# Designing a minibinder for a ChsH2 C-terminal OB-fold domain

This site asks a binder to cover aromatic and aliphatic side chains spread across a β-sheet while also satisfying exposed backbone groups and nearby charges. The target is a ChsH2 C-terminal OB-fold domain-containing protein from Betaproteobacteria, possibly represented here by a single domain. All structures and outcomes below are model predictions, untested by experiment.

Target sequence: MYVAPYPLWSPEPDAGLLASRAADTGELIFPAFPDASPLAARHAPVALPSIGEVYSFTVIHPTAKSGLAPYALGYVDLPGPVRIFGRLQGKARPAIGERYRAVPDEQFGYVFEAVEGASA

Starting binder, 92 residues: EEEEKEEEAEAEKESVKISKEEAIELFEELAKKGKEEDEEALLALAIFLAAFAILFEGEISQEVLEMAQRFARRSRKKDKKKKHEITITFVD

Predicted structure:
């Protein structure tokens, strides 16, 4: 079960990962600052689009003794721009440039699920 | 002759076999360096997270996620053009 000290997701109906946009530079920072942070005053919250492209990734093969299946971790570039690290799921192996969608996850807060076809 | 160095459109692919002891040593080495050079960021981060996944039986803690996200911000700011596809296999 994931327990975050601050919200990762914007509230519905505009659900999306929540970032903070710097008022002076326009830079997006993920995760968003909590409301109590002194930095929140100079930033505005922004819900991010959920579909981005894999920038890079790593496939982990745990030891054979563990019995654990391989899994992928990587960076996804969302429009904004903002680069977000997360678990990549939905395909046996990701590929650079493939489209992934951020979705909520009870264990990790969010994961990236593969979207059908990079071009489709 | 303006853009003669455009050969890195294709991702670099690496496969690494590493023991738990080697991953822990790498993690300790990275922790000593603190906020080191971005050039190693993506590979070092992948190895770092793999080490934590092994230590926590395949789970990634919030502290690890926050560290990974900090590296993501640095790698984007440094305008690193190299893209990596890495496979890490933990061995006994």
């Amino acid at each position: 079960m994931y327990v975050a000290p601050y919200p990762l997701w914007s509230p519905e109906p505009d659900a999306g990962l929540l970032a903070s946009r710097a008022a002076d530079t326009g830079e997006l920072i993920f995760p968003a600052f909590p409301d109590a942070s002194p930095l929140a005053a100079r930033h505005a919250p922004v819900a991010l689009p959920s579909i981005g492209e894999v920038y890079s990734f790593t496939v982990i093969h745990p030891t054979a003794k563990s019995g654990l299946a391989p899994y992928a971790l990587g960076y996804v570039d969302l429009p904004g721009p903002v680069r977000i690290f997360g678990r990549l799921q939905g395909k046996a192996r990701p590929a650079i440039g493939e489209r992934y969608r951020a979705v909520p996850d009870e264990q990790f807060g969010y994961v990236f699920e593969a979207v059908e076809g990079a071009s489709a | 002759e303006e853009e003669e160095k455009e050969e890195e459109a294709e991702a670099e692919k690496e496969s690494v076999k590493i023991s738990k002891e080697e991953a822990i040593e790498l993690f300790e080495e990275l922790a000593k360096k603190g906020k080191e050079e971005d050039e190693e960021a993506l590979l070092a981060l992948a190895i770092f997270l793999a080490a934590f996944a092994i230590l926590f039986e395949g789970e990634i803690s919030q502290e690890v996620l926050e560290m990974a996200q900090r590296f993501a911000r640095r790698s984007r700011k440094k305008d690193k053009k190299k893209k990596h596809e890495i496979t890490i296999t933990f061995v006994d």

Each trial is compared with the parent sequence, the best design up to that point. Substitutions are always in the binder, and target residues are identified as such.

## Trial 1

Helix 2 takes proline in place of Ile47 and glutamine in place of Leu55. Neither original residue touches the target consistently. The pair is predicted to improve binding greatly, and both enter the parent sequence.

Pro47 nestles against target Thr58, Leu73, Tyr75 and Phe85, while Gln55 meets target Pro62 and hydrogen-bonds to the side chain and backbone of target Thr63. Binder Leu42, Leu43 and Ala46 also reach target Tyr75. A compact ring on a largely nonpolar patch and an amide at its polar edge probably help seat the helix, though their shares cannot be separated.

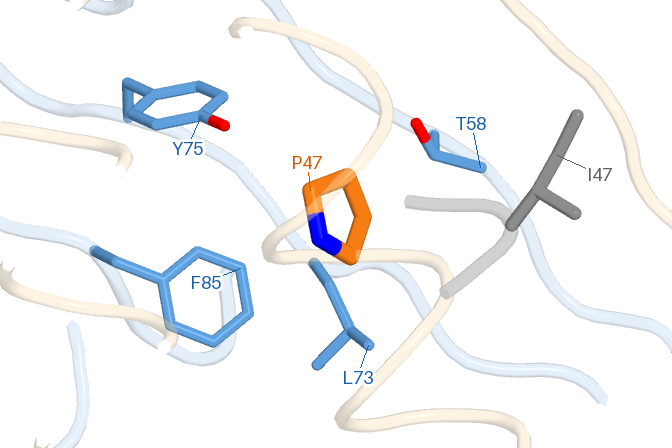
Proline in place of Ile47, with old and new binders overlaid, the old side chain gray, the new one orange, and target Thr58, Leu73, Tyr75 and Phe85 blue. The close-ups each come from a single predicted structure, whose polar contacts are dashed; the text goes by what most predictions agree on, which may be fewer bonds.

## Trial 2

Near the C-terminus come threonine in place of Phe90 and asparagine in place of Asp92. Phe90 covers target Ile60 and Pro62 and pairs its backbone with target His61. Asp92 touches target Thr63 and forms a salt bridge with target Lys65.

By the model, this variant is far less likely to bind, and it cannot be placed reliably. Losing the aromatic surface, the charge or both may loosen the end of strand 2.

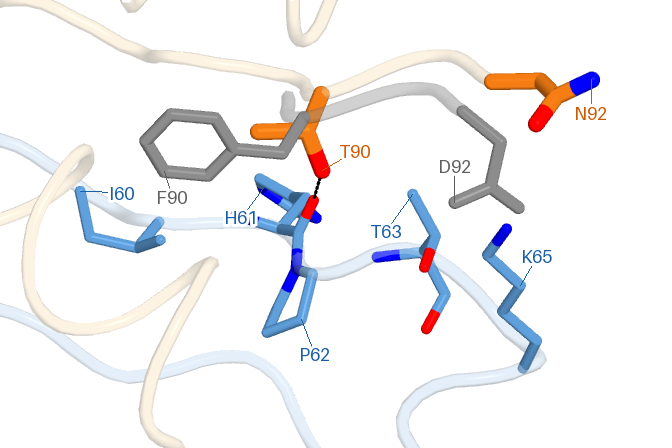
Threonine in place of Phe90 and asparagine in place of Asp92, with target Ile60, His61, Pro62, Thr63 and Lys65.

## Trial 3

This trial puts phenylalanine in place of Arg73, aspartate in place of Ser75 and glutamate in place of Lys83. Arg73 touches target Ile29 and hydrogen-bonds to the backbone of target Phe30, Ser75 hydrogen-bonds to target Arg83, and Lys83 rests on target Ile96.

Binding is predicted to be much worse, and no dependable arrangement emerges. Phenylalanine cannot supply arginine's hydrogen bond, and the shift toward negative charge may also matter.

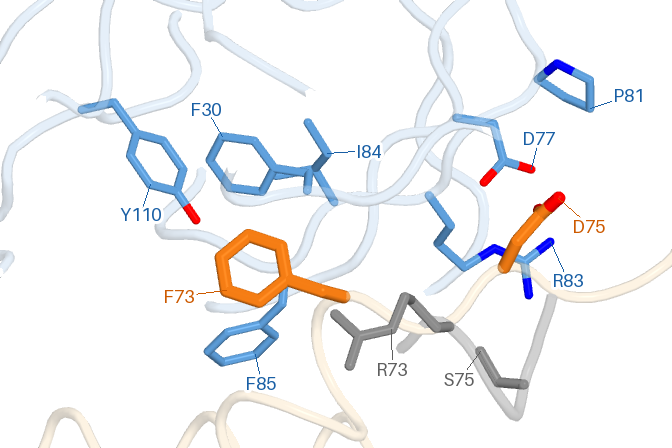
Phenylalanine in place of Arg73 and aspartate in place of Ser75, overlaid on the parent's pose near target Phe30, Pro81 and Arg83.

## Trial 4

The substitutions are glutamate in place of Lys35, glutamine in place of Arg76 and lysine in place of His84. Lys35 has no steady target partner, Arg76 lies against target Pro81 and Arg83, and the backbone of His84 bonds to target Ser56 and Phe57. The model makes this variant much more likely to bind, so all three join the parent sequence.

Gln76 hydrogen-bonds to the backbone of target Pro81 and Arg83 and touches target Val82. Lys84 keeps the backbone bonds, and Glu35 makes no lasting contact. A neutral amide plausibly suits the surroundings of target Arg83 better than another positive charge, although that substitution is not tested alone.

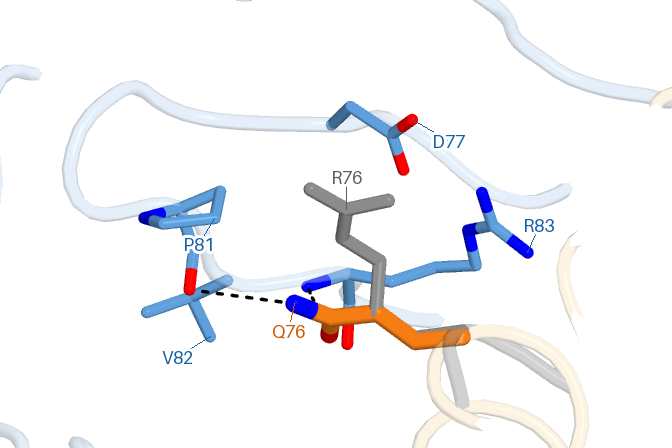
Glutamine in place of Arg76, beside target Pro81, Val82 and Arg83.

## Trial 5

Arginine goes in place of Lys77, which forms a salt bridge with target Glu27, and in place of Asp79, a loop residue without a steady partner. Together they are predicted to be harmful.

Arg77 keeps the salt bridge and Arg79 finds no partner, so the contacts leave the decline unexplained.

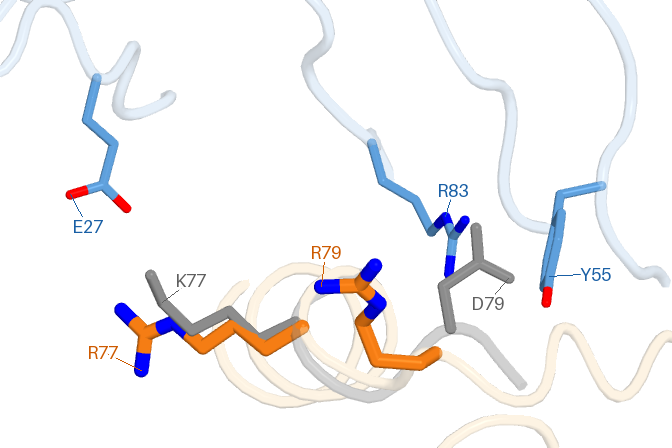
Arginine in place of Lys77 and Asp79, with target Glu27, Tyr55 and Arg83.

## Trial 6

Here methionine stands in place of both Leu42 and Ser75, and proline in place of Lys78. The backbone of Leu42 bonds to target Tyr75, Ser75 bonds to target Arg83 through both backbone and hydroxyl, and Lys78 has no regular contact. The variant is predicted to bind worse.

Met42 only grazes target Tyr75, and Met75 retains just the backbone bond. The missing hydroxyl may contribute, as may a proline disturbing helix 3.

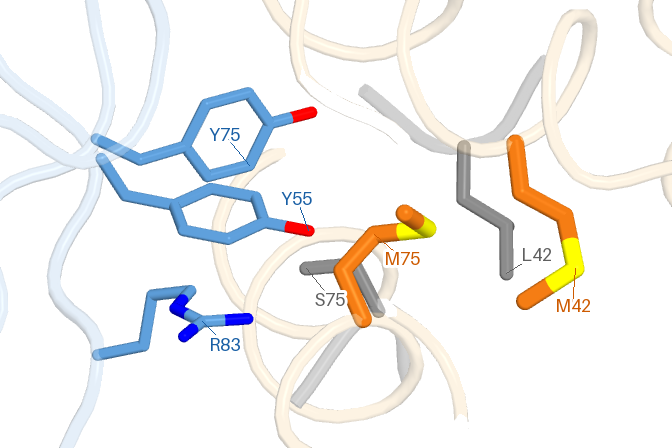
Methionine in place of Ser75 and Leu42, with target Tyr55, Tyr75 and Arg83.

## Trial 7

This variant has glutamate in place of Gln76, arginine in place of Lys84 and aspartate in place of Glu85. Gln76 bonds to the backbone of target Pro81 and Arg83, and Lys84 to target Ser56 and Phe57. Glu85 leans on target Phe57 and forms a salt bridge with target Arg93. These conservative substitutions are predicted to impair binding.

Asp85 keeps the salt bridge, but Glu76 loses the bond to target Pro81, probably because a carboxylate cannot donate to a carbonyl. Arg84 lets go of target Ser56, and binder Ile86 no longer pairs with target Phe57, suggesting a poorer strand fit.

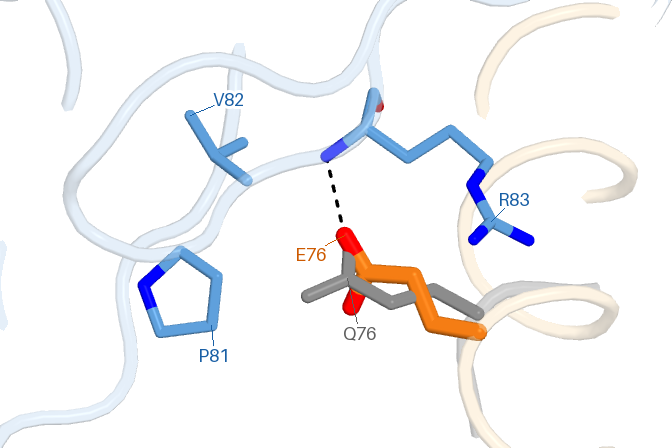
Glutamate in place of Gln76, beside target Pro81, Val82 and Arg83.

## Trial 8

Asparagine comes in place of Gln76, serine in place of Asp79 and arginine in place of Glu85. Gln76 holds the target backbone, Asp79 has no steady partner, and Glu85 pairs with target Arg93. The predicted harm is large.

Asn76 touches target Arg83 but appears too short to make glutamine's hydrogen bonds. Ser79 merely brushes target Tyr55. Arg85 sets a positive charge beside target Arg93, probably turning attraction into repulsion.

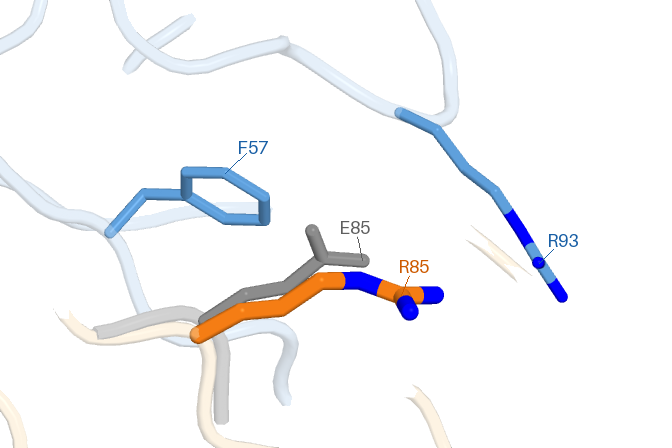
Arginine in place of Glu85, with target Phe57 and Arg93.

## Trial 9

The binder receives phenylalanine in place of Ala68, valine in place of Ile86 and serine in place of Asp92. Ala68 sits against target Phe85. Ile86 pairs with the backbone of target Phe57 and Val59 and covers target Thr58, while Asp92 now only skims target Thr63 and Lys65.

The model rates binding as far less likely and settles on no trustworthy complex. A large ring may not fit where alanine sits, and valine offers less nonpolar surface, but the cause remains uncertain.

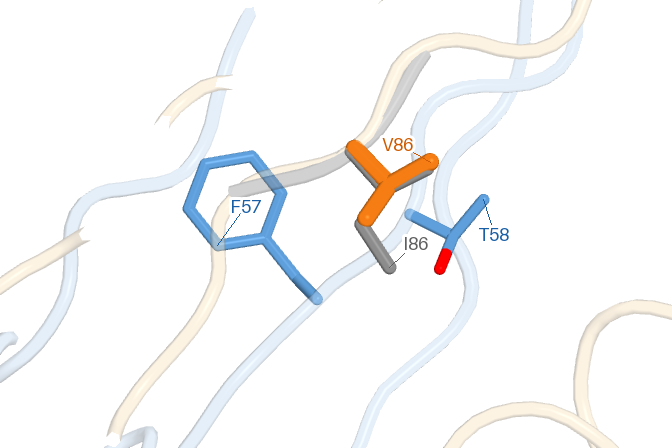
Valine in place of Ile86, with target Phe57 and Thr58.

## Trial 10

This trial places methionine in place of Leu42, alanine in place of Leu65 and leucine in place of Gln69. Leu42 bonds to target Tyr75, and Leu65 contacts target Tyr2. Gln69 touches target Phe30 and hydrogen-bonds to the backbone of target Arg83 and Phe85. Predicted binding is much worse.

Met42 loses its contact, Ala65 hardly reaches target Tyr2, and Leu69 meets that tyrosine instead of glutamine's partners. Leaving the target backbone without the amide is a likely cost.

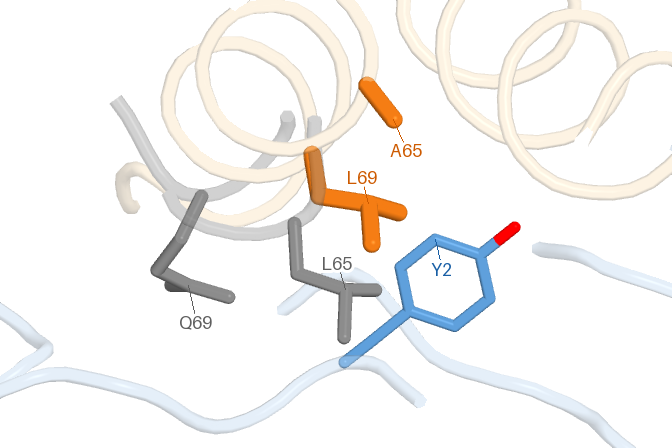
Leucine in place of Gln69 and alanine in place of Leu65, with old and new binders overlaid near target Tyr2.

## Trial 11

Aspartate goes in place of Pro47, which occupies the patch around target Leu73 and Phe85, and isoleucine in place of Ala72, which touches target Tyr75 and Arg83. The pair is predicted to impair binding severely.

Asp47 hydrogen-bonds to target Thr58 and Tyr75 but gives up target Leu73 and Phe85, while Ile72 adds contact with target Phe85. The new bonds probably do not repay the cost of burying a charge, and the bulkier isoleucine may crowd the helices.

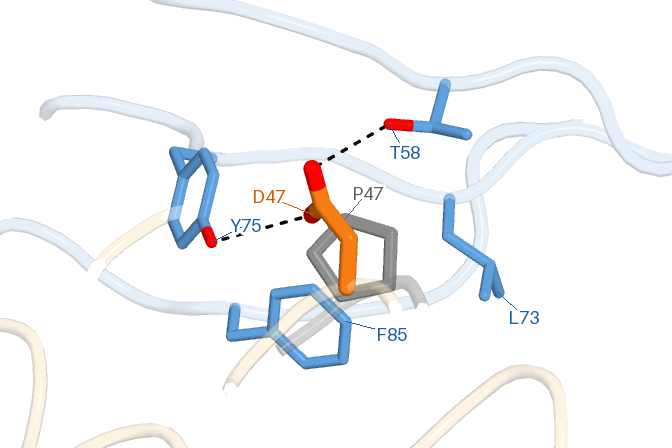
Aspartate in place of Pro47, among target Thr58, Leu73, Tyr75 and Phe85.

## Trial 12

Methionine in place of Leu42 is now combined with arginine in place of Asp79. Of the originals, only Leu42 has a steady contact, its backbone bond to target Tyr75. This combination is far less likely to bind, by the model.

Met42 keeps that bond and Arg79 stays unpaired. Binder Leu43 loses target Ser56 and Pro47 loses target Leu73, hinting at a shift in helix 2, but these small changes hardly explain so large a decline.

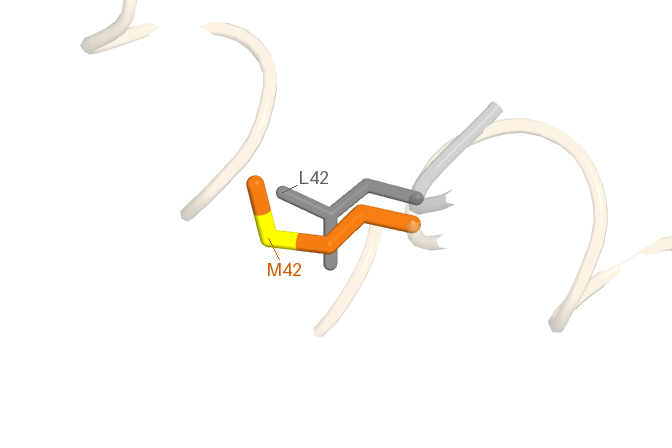
Methionine in place of Leu42, with no target residue near enough to draw.

## Trial 13

Helix 1 takes alanine in place of Glu29, and helix 3 takes proline in place of Lys78. Neither original engages the target steadily. The variant is predicted to bind worse.

The new residues make no steady contact either, but binder Glu39 loses its hydrogen bond to target Tyr55. The effect may be indirect, perhaps through proline distorting the helix.

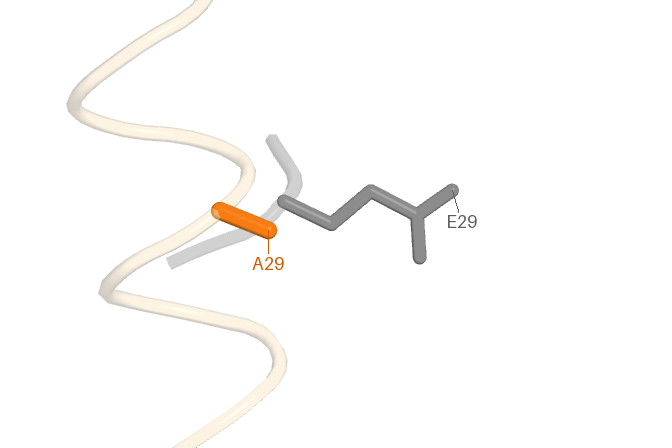
Alanine in place of Glu29, with no target residue close enough to show.

## Trial 14

The substitutions are tyrosine in place of Gly34, glutamate in place of Gln62 and leucine in place of Phe71. Gly34 has no target partner, Gln62 lies against target Tyr2 and Pro5, and Phe71 lightly touches target Tyr75. The set is predicted to be very harmful.

None of the replacements holds a target contact. A charge may suit the target's nonpolar N-terminal residues poorly, and the other substitutions could disturb the binder's own packing.

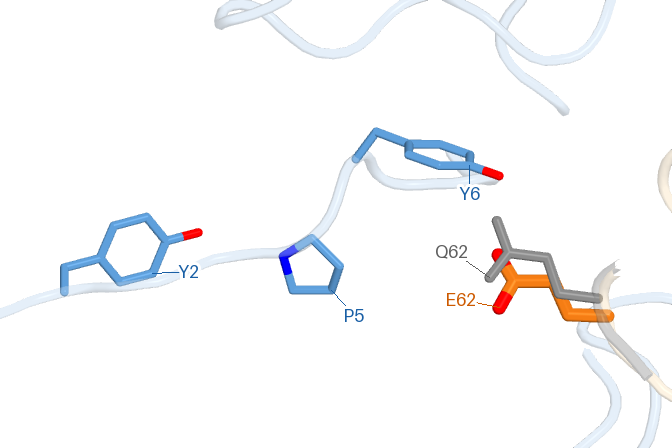
Glutamate in place of Gln62, near target Tyr2, Pro5 and Tyr6.

## Trial 15

Leucine returns in place of Gln55, alongside threonine in place of Ser75. Gln55 hydrogen-bonds to target Thr63, and Ser75 to target Arg83. The model finds this variant less likely to bind.

Thr75 preserves serine's bonds, whereas Leu55 makes no steady contact and binder Pro47 slips off target Leu73 and Tyr75. This suggests that glutamine helps anchor helix 2, although threonine's extra methyl could also matter.

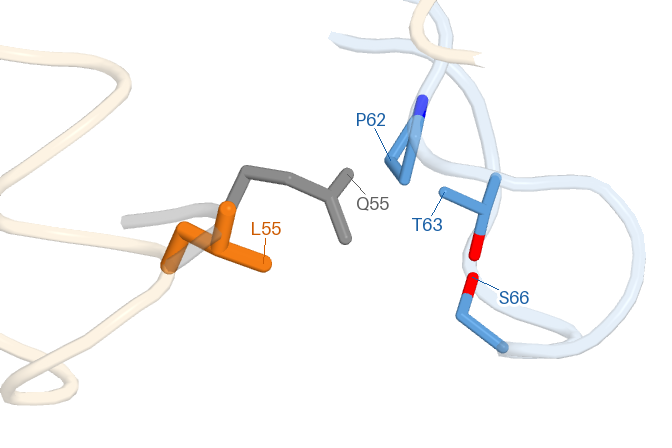
Leucine in place of Gln55, near target Pro62, Thr63 and Ser66.

## Trial 16

This variant carries leucine in place of Ile60, which touches target Phe108, and tryptophan in place of Gln62, which touches target Tyr2 and Pro5. The pair is predicted to be harmless but no real help, so the parent sequence stands.

Leu60 keeps its partner, and Trp62 spreads over target Ala4, Pro5, Leu8 and Pro31 while leaving target Tyr2. This edge seems to accept a large ring without rewarding it.

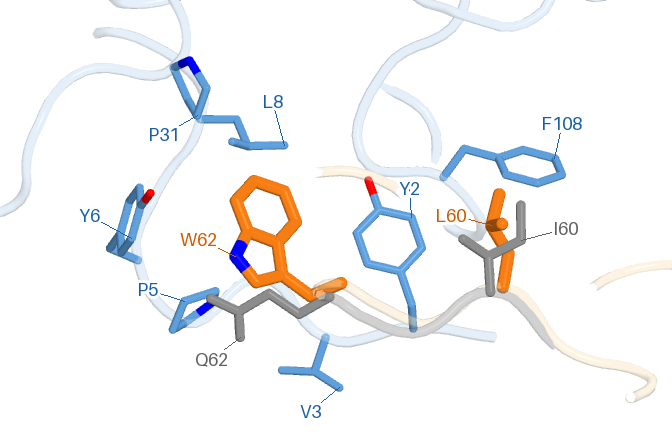
Tryptophan in place of Gln62 and leucine in place of Ile60, with target Tyr2, Pro5, Leu8, Pro31 and Phe108.

## What the predictions favor

The best design comes from trial 4 and is predicted to bind far better than the start. It carries Glu35, Pro47, Gln55, Gln76 and Lys84.

Final sequence: EEEEKEEEAEAEKESVKISKEEAIELFEELAKKGEEEDEEALLALAPFLAAFAIQFEGEISQEVLEMAQRFARRSQKKDKKKKKEITITFVD

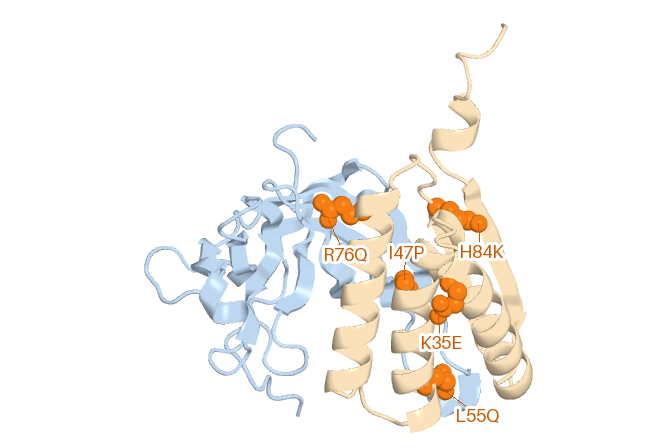
The final complex, with the target pale blue, the binder pale orange and the substituted side chains as orange spheres.

Because every trial combines substitutions, the preferences at individual positions are inferences. The predictions favor a binder strand, residues 84 to 90, paired along target Phe57 to His61. It carries nonpolar Ile86, Ile88 and Phe90, with acidic Glu85 facing target Arg93.

Over target Leu73, Tyr75 and Phe85, they favor compact, uncharged residues such as binder Pro47, Ala68 and Ala72. The polar edges suit glutamine, with binder Gln55 reaching target Thr63, and Gln69 and Gln76 bonding to the target backbone between Pro81 and Phe85. Binder Ser75 offers a hydroxyl to target Arg83.

The predictions argue against a charge at binder position 47, a positive charge at 85, bulk at 68 or 72, and replacing those glutamines with shorter, acidic or nonpolar residues. Methionine at 42, proline at 78 and arginine at 79 appear only in variants predicted to bind worse, so even positions with little side-chain contact call for care.